Scientist: The target is a GCN5-related N-acetyltransferase from the Parcubacteria group: MGKKKDTSLSFAIVLREGDEMIGVTSTRNIDHRQGTAVGGILIGRKDLWGTGVGTEATMLSLYYAFTTLNLRKVCSSVYAFNERSIAYQKKCGFREEGRLIRQHRHEFDWVDEILLAVFAEDFQPLWEKFAKDLPE

The starting design is a 92-residue minibinder: MRLRRDDADLLADILSSIFGGFMTGGDPYPDPNFENAEVKAGLRELSEAALEFVLRLLRAQRPRLRNAETRRSQRELIEFIEELIEEKRRRR

Predicted structure:
Amino acid sequence: MGKKKDTSLSFAIVLREGDEMIGVTSTRNIDHRQGTAVGGILIGRKDLWGTGVGTEATMLSLYYAFTTLNLRKVCSSVYAFNERSIAYQKKCGFREEGRLIRQHRHEFDWVDEILLAVFAEDFQPLWEKFAKDLPE
Amino acid sequence: MRLRRDDADLLADILSSIFGGFMTGGDPYPDPNFENAEVKAGLRELSEAALEFVLRLLRAQRPRLRNAETRRSQRELIEFIEELIEEKRRRR
Repeated sequence: MGKKKDTSLSFAIVLREGDEMIGVTSTRNIDHRQGTAVGGILIGRKDLWGTGVGTEATMLSLYYAFTTLNLRKVCSSVYAFNERSIAYQKKCGFREEGRLIRQHRHEFDWVDEILLAVFAEDFQPLWEKFAKDLPE
Repeated sequence: MRLRRDDADLLADILSSIFGGFMTGGDPYPDPNFENAEVKAGLRELSEAALEFVLRLLRAQRPRLRNAETRRSQRELIEFIEELIEEKRRRR
């Protein structure tokens, strides 16, 4: 019987200046027949939010998904109030595909879930621009 | 920054279990009354760096938790992780 781990792949996000782990990327529910997966990224240092770290981690994770895993589409979910996450995902080529009304309890409130996705062909030109600024 | 494999698969599974799934860029939210021997076994296998990361997440959200049951569950998990970190440091 196969393990559920065979359908997911994750990376620790680490600052170059030292070994501090600041986040995790996850690519889950990998389906090679459909060429799809569900991505997730968590940046655990609030002082790094809004500094471009989320965008960079997302771009690296998507590059891996589209090239090494040969996927065609990566999906993501986000709470509707998380405007920062929605913004940086859109910079990486994600587009809204749906909204689930009052889908989750968050503390004492009901919150909407935004469904996002990005396709390999829409990602490719964004990667080319992004990669020009990477260290060789 | 860079991406590293280390124990990231195990860490992501554990975070998903503790927080009832995790969404991109969102604050994680502990599942109230979470008690799971499988999660505790997984935590024991994490590196010290991964345990410190989980601990930092739990501590950062504590002041904002409004639900007493969730606060209790989180406190118990924090204490468990603190004990694991001490244990690993003694074995160095």

Where do they meet?

Colleague: The binder's first strand pairs with the target strand at A12 and V14, beside a hydrophobic patch. Binder loop residues F22 to Y29 reach toward target I41 and S77, and the third helix rests near target M21. All structures and binding outcomes here are computed, with no experiment behind them.

Scientist: How does the first trial, A8→W + M23→V, fare?

Colleague: It is predicted to be severely damaging. Binder A8, in the first helix, sits against target S10, F11 and A12, while loop residue M23 lies along target S77 to Y79. The mutant has no reliable placement. Tryptophan may be too bulky, but either mutation could be responsible.

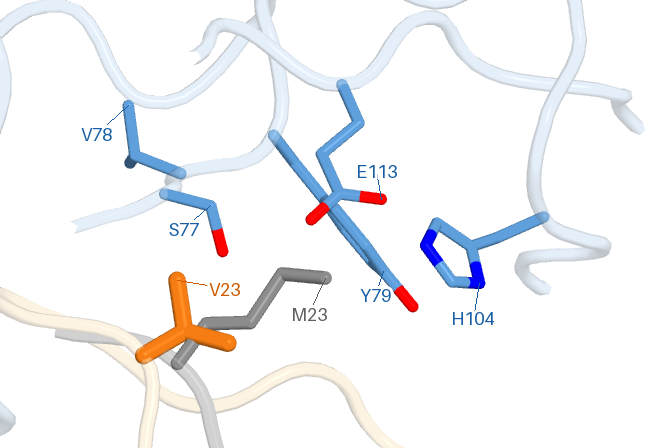
Binder M23→V is shown with the old side chain gray, the new one orange, and target S77, V78, Y79, H104 and E113 blue. Here and below, any dashes link polar atoms that lie close in one sampled model; the description keeps to bonds found in a majority of the models.

Scientist: What about A8→V + L11→Y?

Colleague: Heavy damage is predicted again. Binder L11, also in the first helix, only grazes target M21 and V24 beforehand, and no dependable pose emerges afterward. Both trials enlarge A8, which suggests limited room there without proving it.

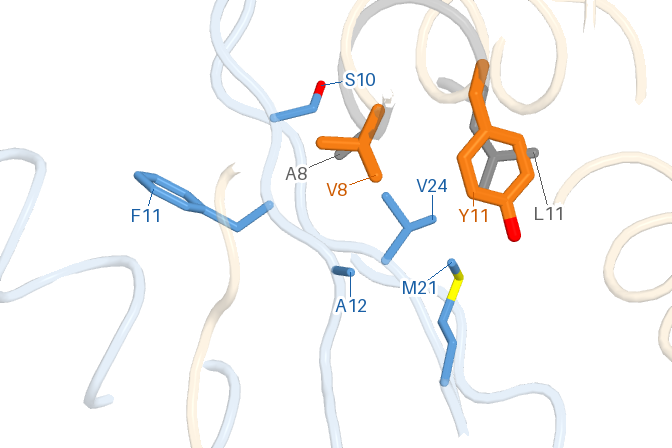
Binder A8→V + L11→Y appears with target S10, F11, A12, M21 and V24.

Scientist: And M1→F + P28→T?

Colleague: That pair is predicted to be damaging. At the binder's tip, phenylalanine keeps methionine's contacts with target I13, V53, E56 and A57 and adds L60. In the loop, threonine loses proline's packing against target L42, and binder G25 loses its backbone hydrogen bond to target I41. Those losses may outweigh the gain.

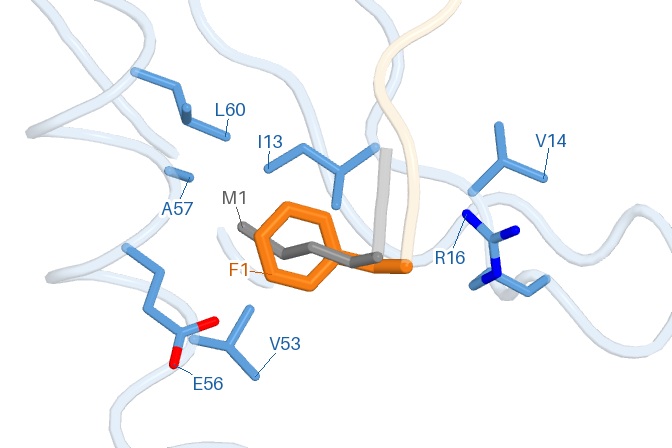
Binder M1→F is shown with target I13, V53, E56, A57 and L60.

Scientist: What does R2→L + R4→P do?

Colleague: The predicted effect is damaging. Both arginine salt bridges to target D19 vanish, and the strand slips: binder M1 and L3 take over the backbone bonds to target V14 and A12. L2 now faces the patch around target I13, and P4 meets target F11. Proline lacks a backbone NH, which may prompt the shift.

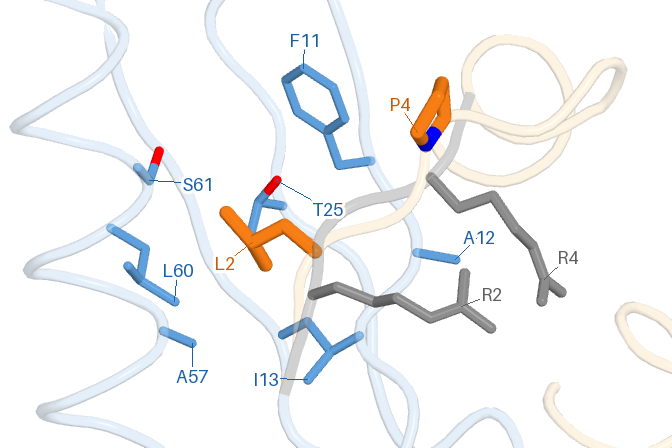
Binder R2→L + R4→P appears with target F11, A12, I13 and L60, the old binder overlaid on the new pose.

Scientist: And R2→L + D9→N?

Colleague: This too is predicted to be damaging. Leucine keeps the backbone bond to target V14 and leans on target R16, but cannot form the salt bridge to target D19. In the first helix, N9 preserves aspartate's bond to the target S10 backbone, so position 2 seems the likelier cause.

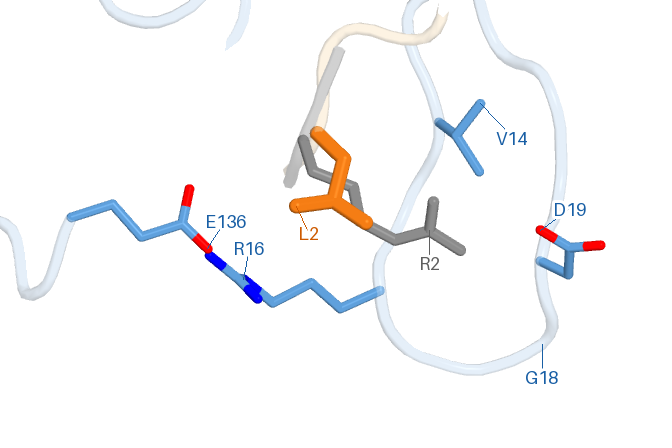
Binder R2→L is shown beside target V14, R16 and D19.

Scientist: How about L3→A + F53→L?

Colleague: Together they are predicted to be damaging. On the strand, alanine still reaches target F11 but no longer I13 or L60. In the third helix, leucine retains target M21 to G23 but loses G44. Both smaller side chains probably bury less surface.

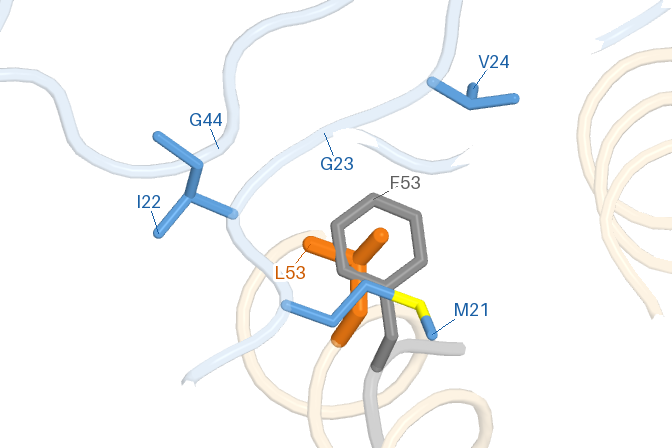
Binder F53→L appears with target M21, I22, G23 and G44.

Scientist: What happens with L3→R + R4→L?

Colleague: The change is predicted to be severely damaging, with no trustworthy pose. Originally L3 faces target F11, I13 and L60, while R4 pairs with target D19. The swap would plausibly push a charge into a hydrophobic patch while removing a salt bridge.

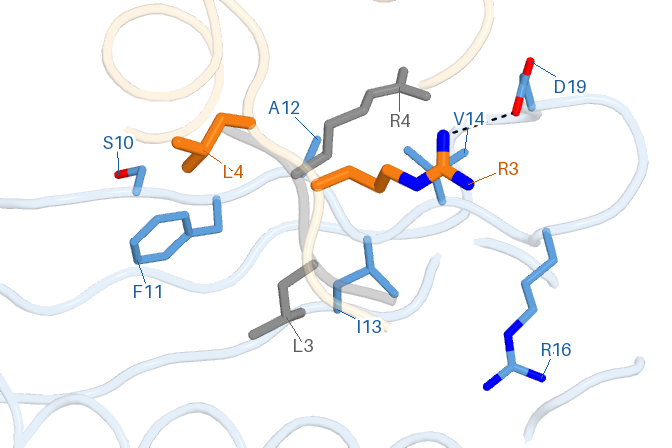
Binder L3→R + R4→L is shown with target F11, I13, V14 and D19.

Scientist: And R2→Y + R5→K?

Colleague: This is predicted to be advantageous, and replaces the starting design as the current lead. Tyrosine keeps the strand pairing, lies against target V14 and R16, and trades the target D19 salt bridge for a hydrogen bond. Offering both a ring and a polar tip may suit this spot, though its effect isn't isolated. Just past the strand, K5 keeps arginine's contacts with target S10 and F11 but drops L9.

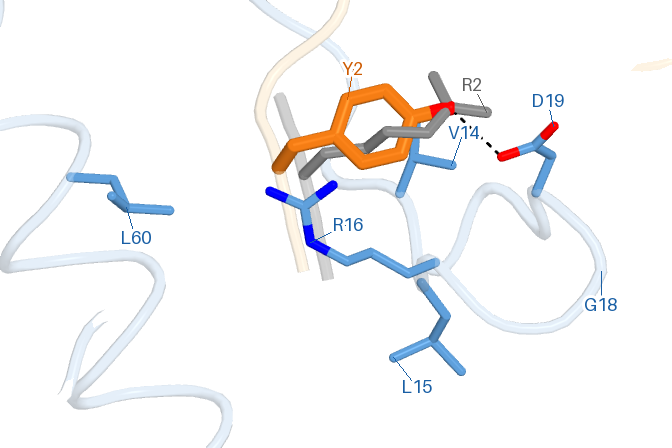
Binder R2→Y appears beside target V14, R16 and D19.

Scientist: From that lead, what does K5→R + T24→L do?

Colleague: It is predicted to be tolerated, with no real gain, so the lead stays. R5 recovers target L9. In the loop, leucine gives up threonine's hydrogen bonds to target S76 and S85, and its backbone bonds to target N82. A new salt bridge from binder D27 to target R84 may compensate.

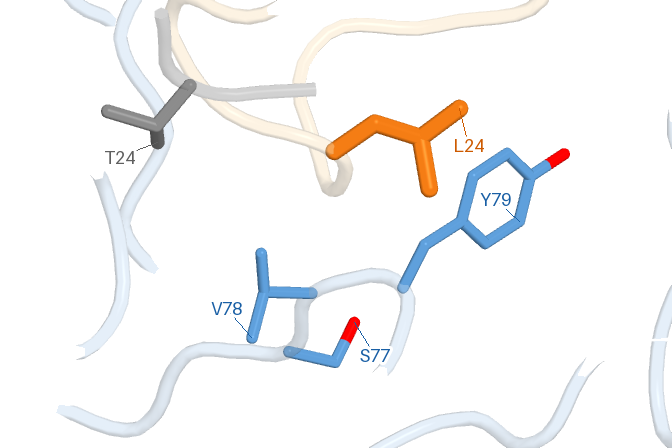
Binder T24→L appears with target S77, V78 and Y79, the old binder overlaid on the new pose.

Scientist: What about Y2→L + G26→V?

Colleague: The prediction is that it is damaging. Valine rests against target I43 and W49, which the loop glycine only brushes. Leucine, however, loses side-chain packing on target V14 and the bond to target D19, again suggesting that position 2 benefits from a polar group.

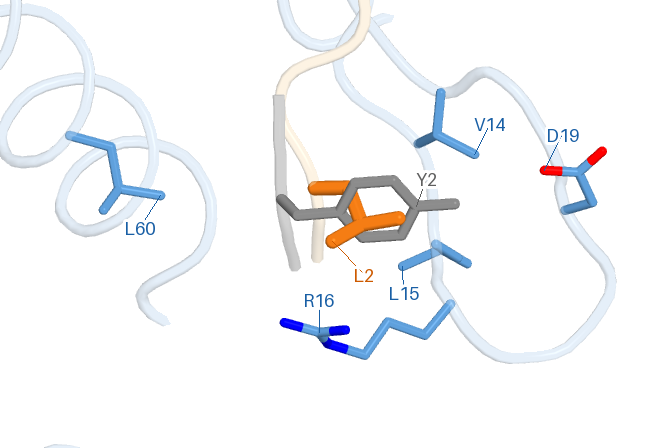
Binder Y2→L is shown with target V14, R16 and D19.

Scientist: And T24→S + R66→G?

Colleague: These are predicted to be tolerated, leaving the lead unchanged. Serine's hydroxyl bonds to target S76 as threonine's does, though contact with target Q89 goes. In a later loop, losing R66 removes both packing on target F108 and a like charge near target R105, effects that may cancel.

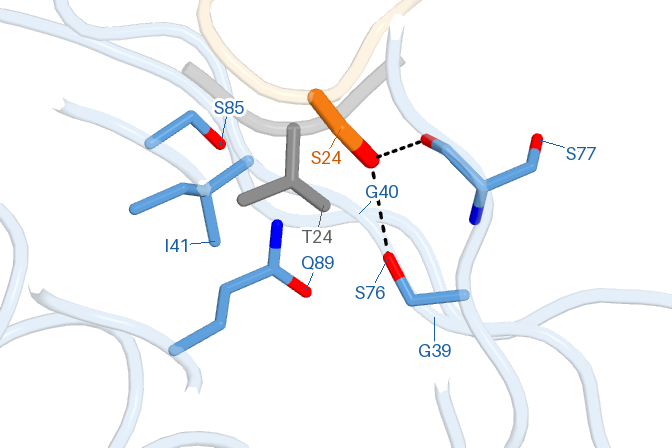
Binder T24→S appears among target S76, S77, S85 and Q89.

Scientist: How does F22→W + A50→L fare?

Colleague: It is predicted to be damaging. Tryptophan keeps phenylalanine's contacts with target S26 and L42 and adds V24, R28 and I41, while L50 in the third helix settles against target M21. Binder R64 nears the like-charged target K46, but the contacts don't clearly explain the decline.

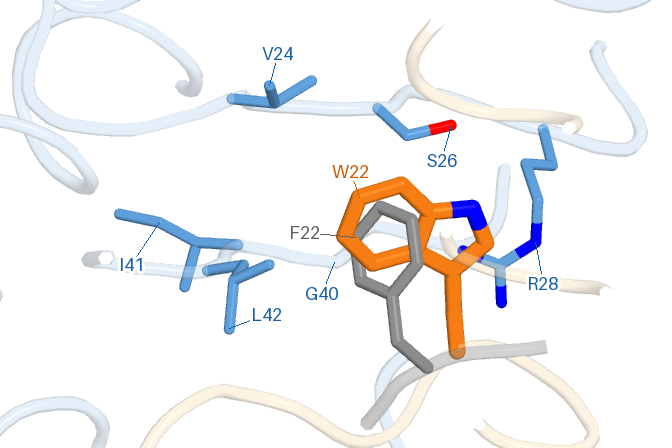
Binder F22→W is shown with target V24, S26, R28, I41 and L42.

Scientist: And L15→M + F22→T?

Colleague: Damage is predicted here as well. M15 in the first helix touches target L42 more firmly than leucine does, but T22 exchanges the ring's packing for a hydrogen bond to target R28. Binder T24 also loses target S76, so the ring may help seat the loop.

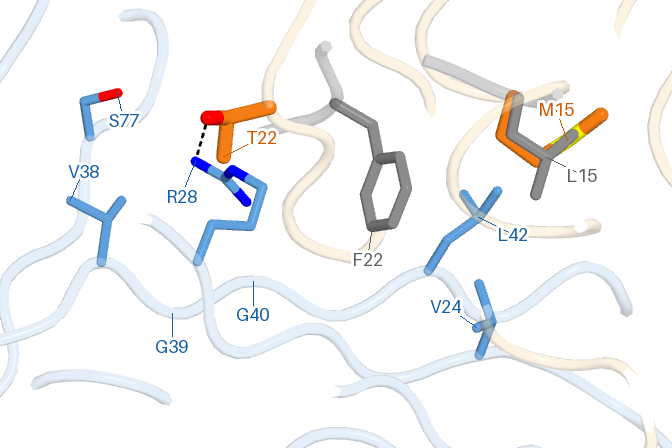
Binder L15→M + F22→T appears with target V24, R28, G40 and L42.

Scientist: What of M23→L + R66→N?

Colleague: The pair is predicted to be neutral and isn't carried forward. Leucine keeps target Y79 but loses S77, V78 and E113, and N66 makes no lasting contact. A new salt bridge from binder R64 to target E107 may offset this.

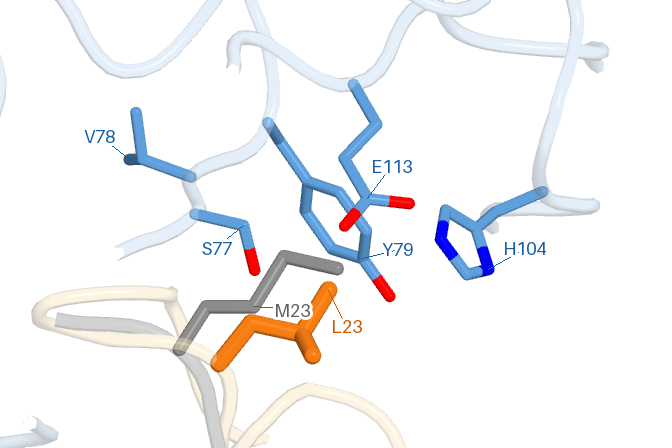
Binder M23→L is shown beside target S77, V78, Y79 and E113.

Scientist: What does G21→P + T24→G do?

Colleague: It is predicted to be advantageous and becomes the current lead. G24 gives up the hydroxyl bond to target S76, but its backbone now bonds to target S77 and Y88 as well as S85. Position 21 goes from no stable contact to skimming target R28. Proline may stiffen the loop while glycine lets it fit closely, though neither is tested alone.

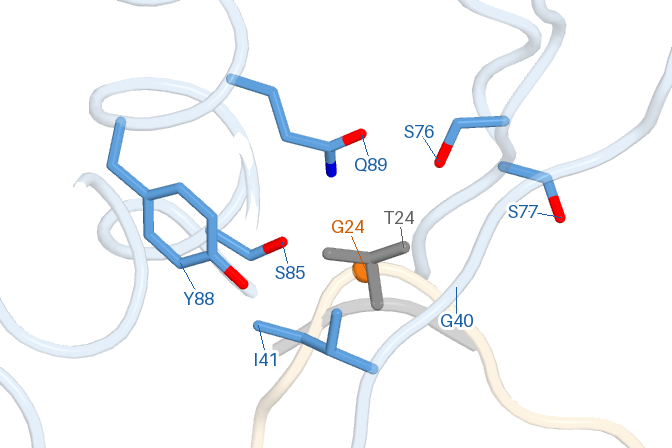
Binder T24→G appears among target S76, S77, S85 and Y88.

Scientist: And M1→L + D13→E?

Colleague: Predictions show it as tolerated, and the lead stands. Leucine reproduces methionine's contacts around target I13, V53 and A57, missing only L60, so a similar aliphatic chain seems sufficient. Neither acid at position 13 in the first helix steadily engages the target.

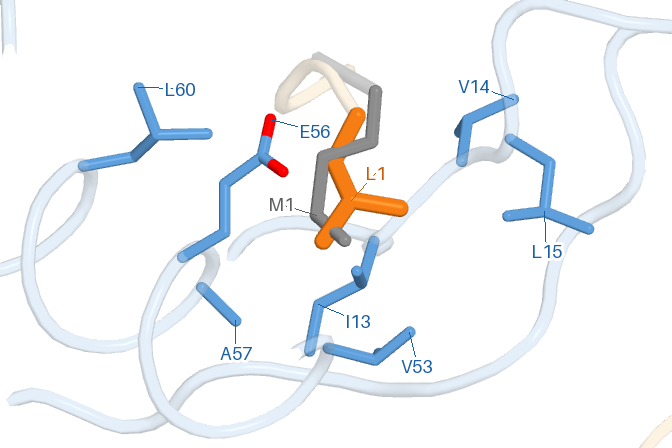
Binder M1→L is shown with target I13, L15, V53, E56 and A57.

Scientist: How about S16→E + R56→N?

Colleague: An advantageous result is predicted, making this the current lead. In the first helix, the longer glutamate hydrogen bonds to target S26, where serine has no steady partner. In the third, N56 loses arginine's bond to the target M21 backbone. Binder P28 also gains target Y79, and Y29 gains target G44 and K46, so the benefit may be partly indirect.

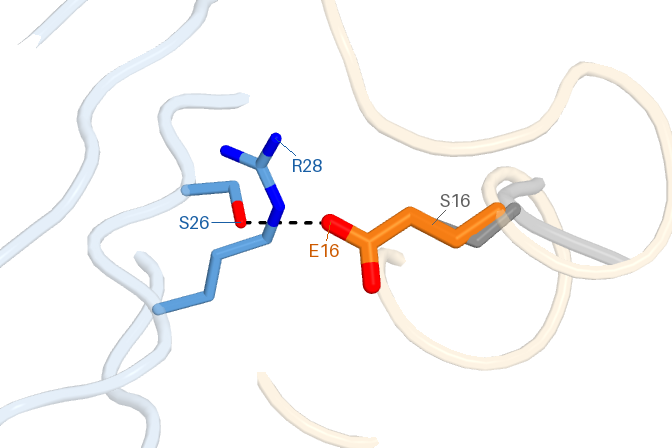
Binder S16→E appears beside target S26 and R28.

Scientist: And D27→E + F53→L?

Colleague: That is predicted to be damaging. In the loop, D27 lies against target W49 and hydrogen bonds to target N82, whereas glutamate, perhaps too long, hardly meets either. L53 loses the ring's contacts with target L42 and G44. Either loss could matter.

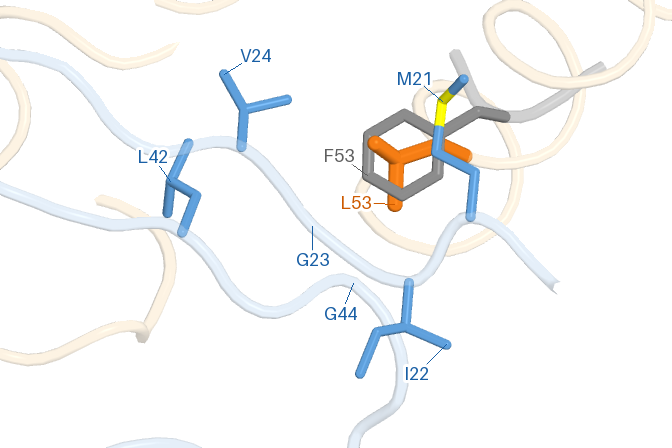
Binder F53→L is shown with target M21, I22, G23, L42 and G44.

Scientist: Which design comes out best overall?

Colleague: The one carrying R2→Y + R5→K + S16→E + G21→P + T24→G + R56→N. Together these are predicted to be strongly advantageous over the start, with a confidently modelled interface. Its sequence is: MYLRKDDADLLADILESIFGPFMGGGDPYPDPNFENAEVKAGLRELSEAALEFVLNLLRAQRPRLRNAETRRSQRELIEFIEELIEEKRRRR

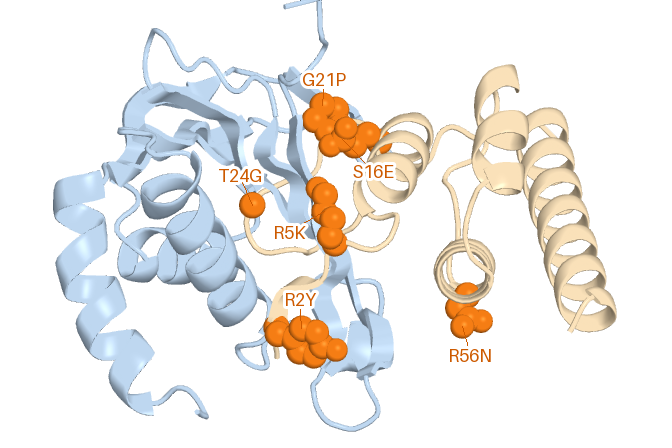
The final complex shows the target pale blue, the binder pale orange, and side chains that differ from the start as orange spheres.

Scientist: So what does this target want from a binder?

Colleague: The mutations come in pairs, so individual preferences are inferences. The predictions favor an intact strand paired with target A12 and V14. They favor methionine or leucine at binder position 1 and leucine at 3 for the patch around target I13, tyrosine at 2 to combine packing with a bond to target D19, and a small residue at 8.

In the binder loop, they favor proline at 21 with glycine at 24, phenylalanine at 22, methionine or leucine at 23, and aspartate at 27 for target N82, with P28 and Y29 against target W49. From the helices, E16 reaches target S26 and F53 spans target M21, L42 and G44. Binder positions 13 and 66 appear permissive.

The predictions argue against proline in the binder strand, charge at 3, leucine at 2, bulk at 8, and shrinking L3, F22 or F53. Extra contact alone, as with tryptophan at 22, does not ensure better predicted binding.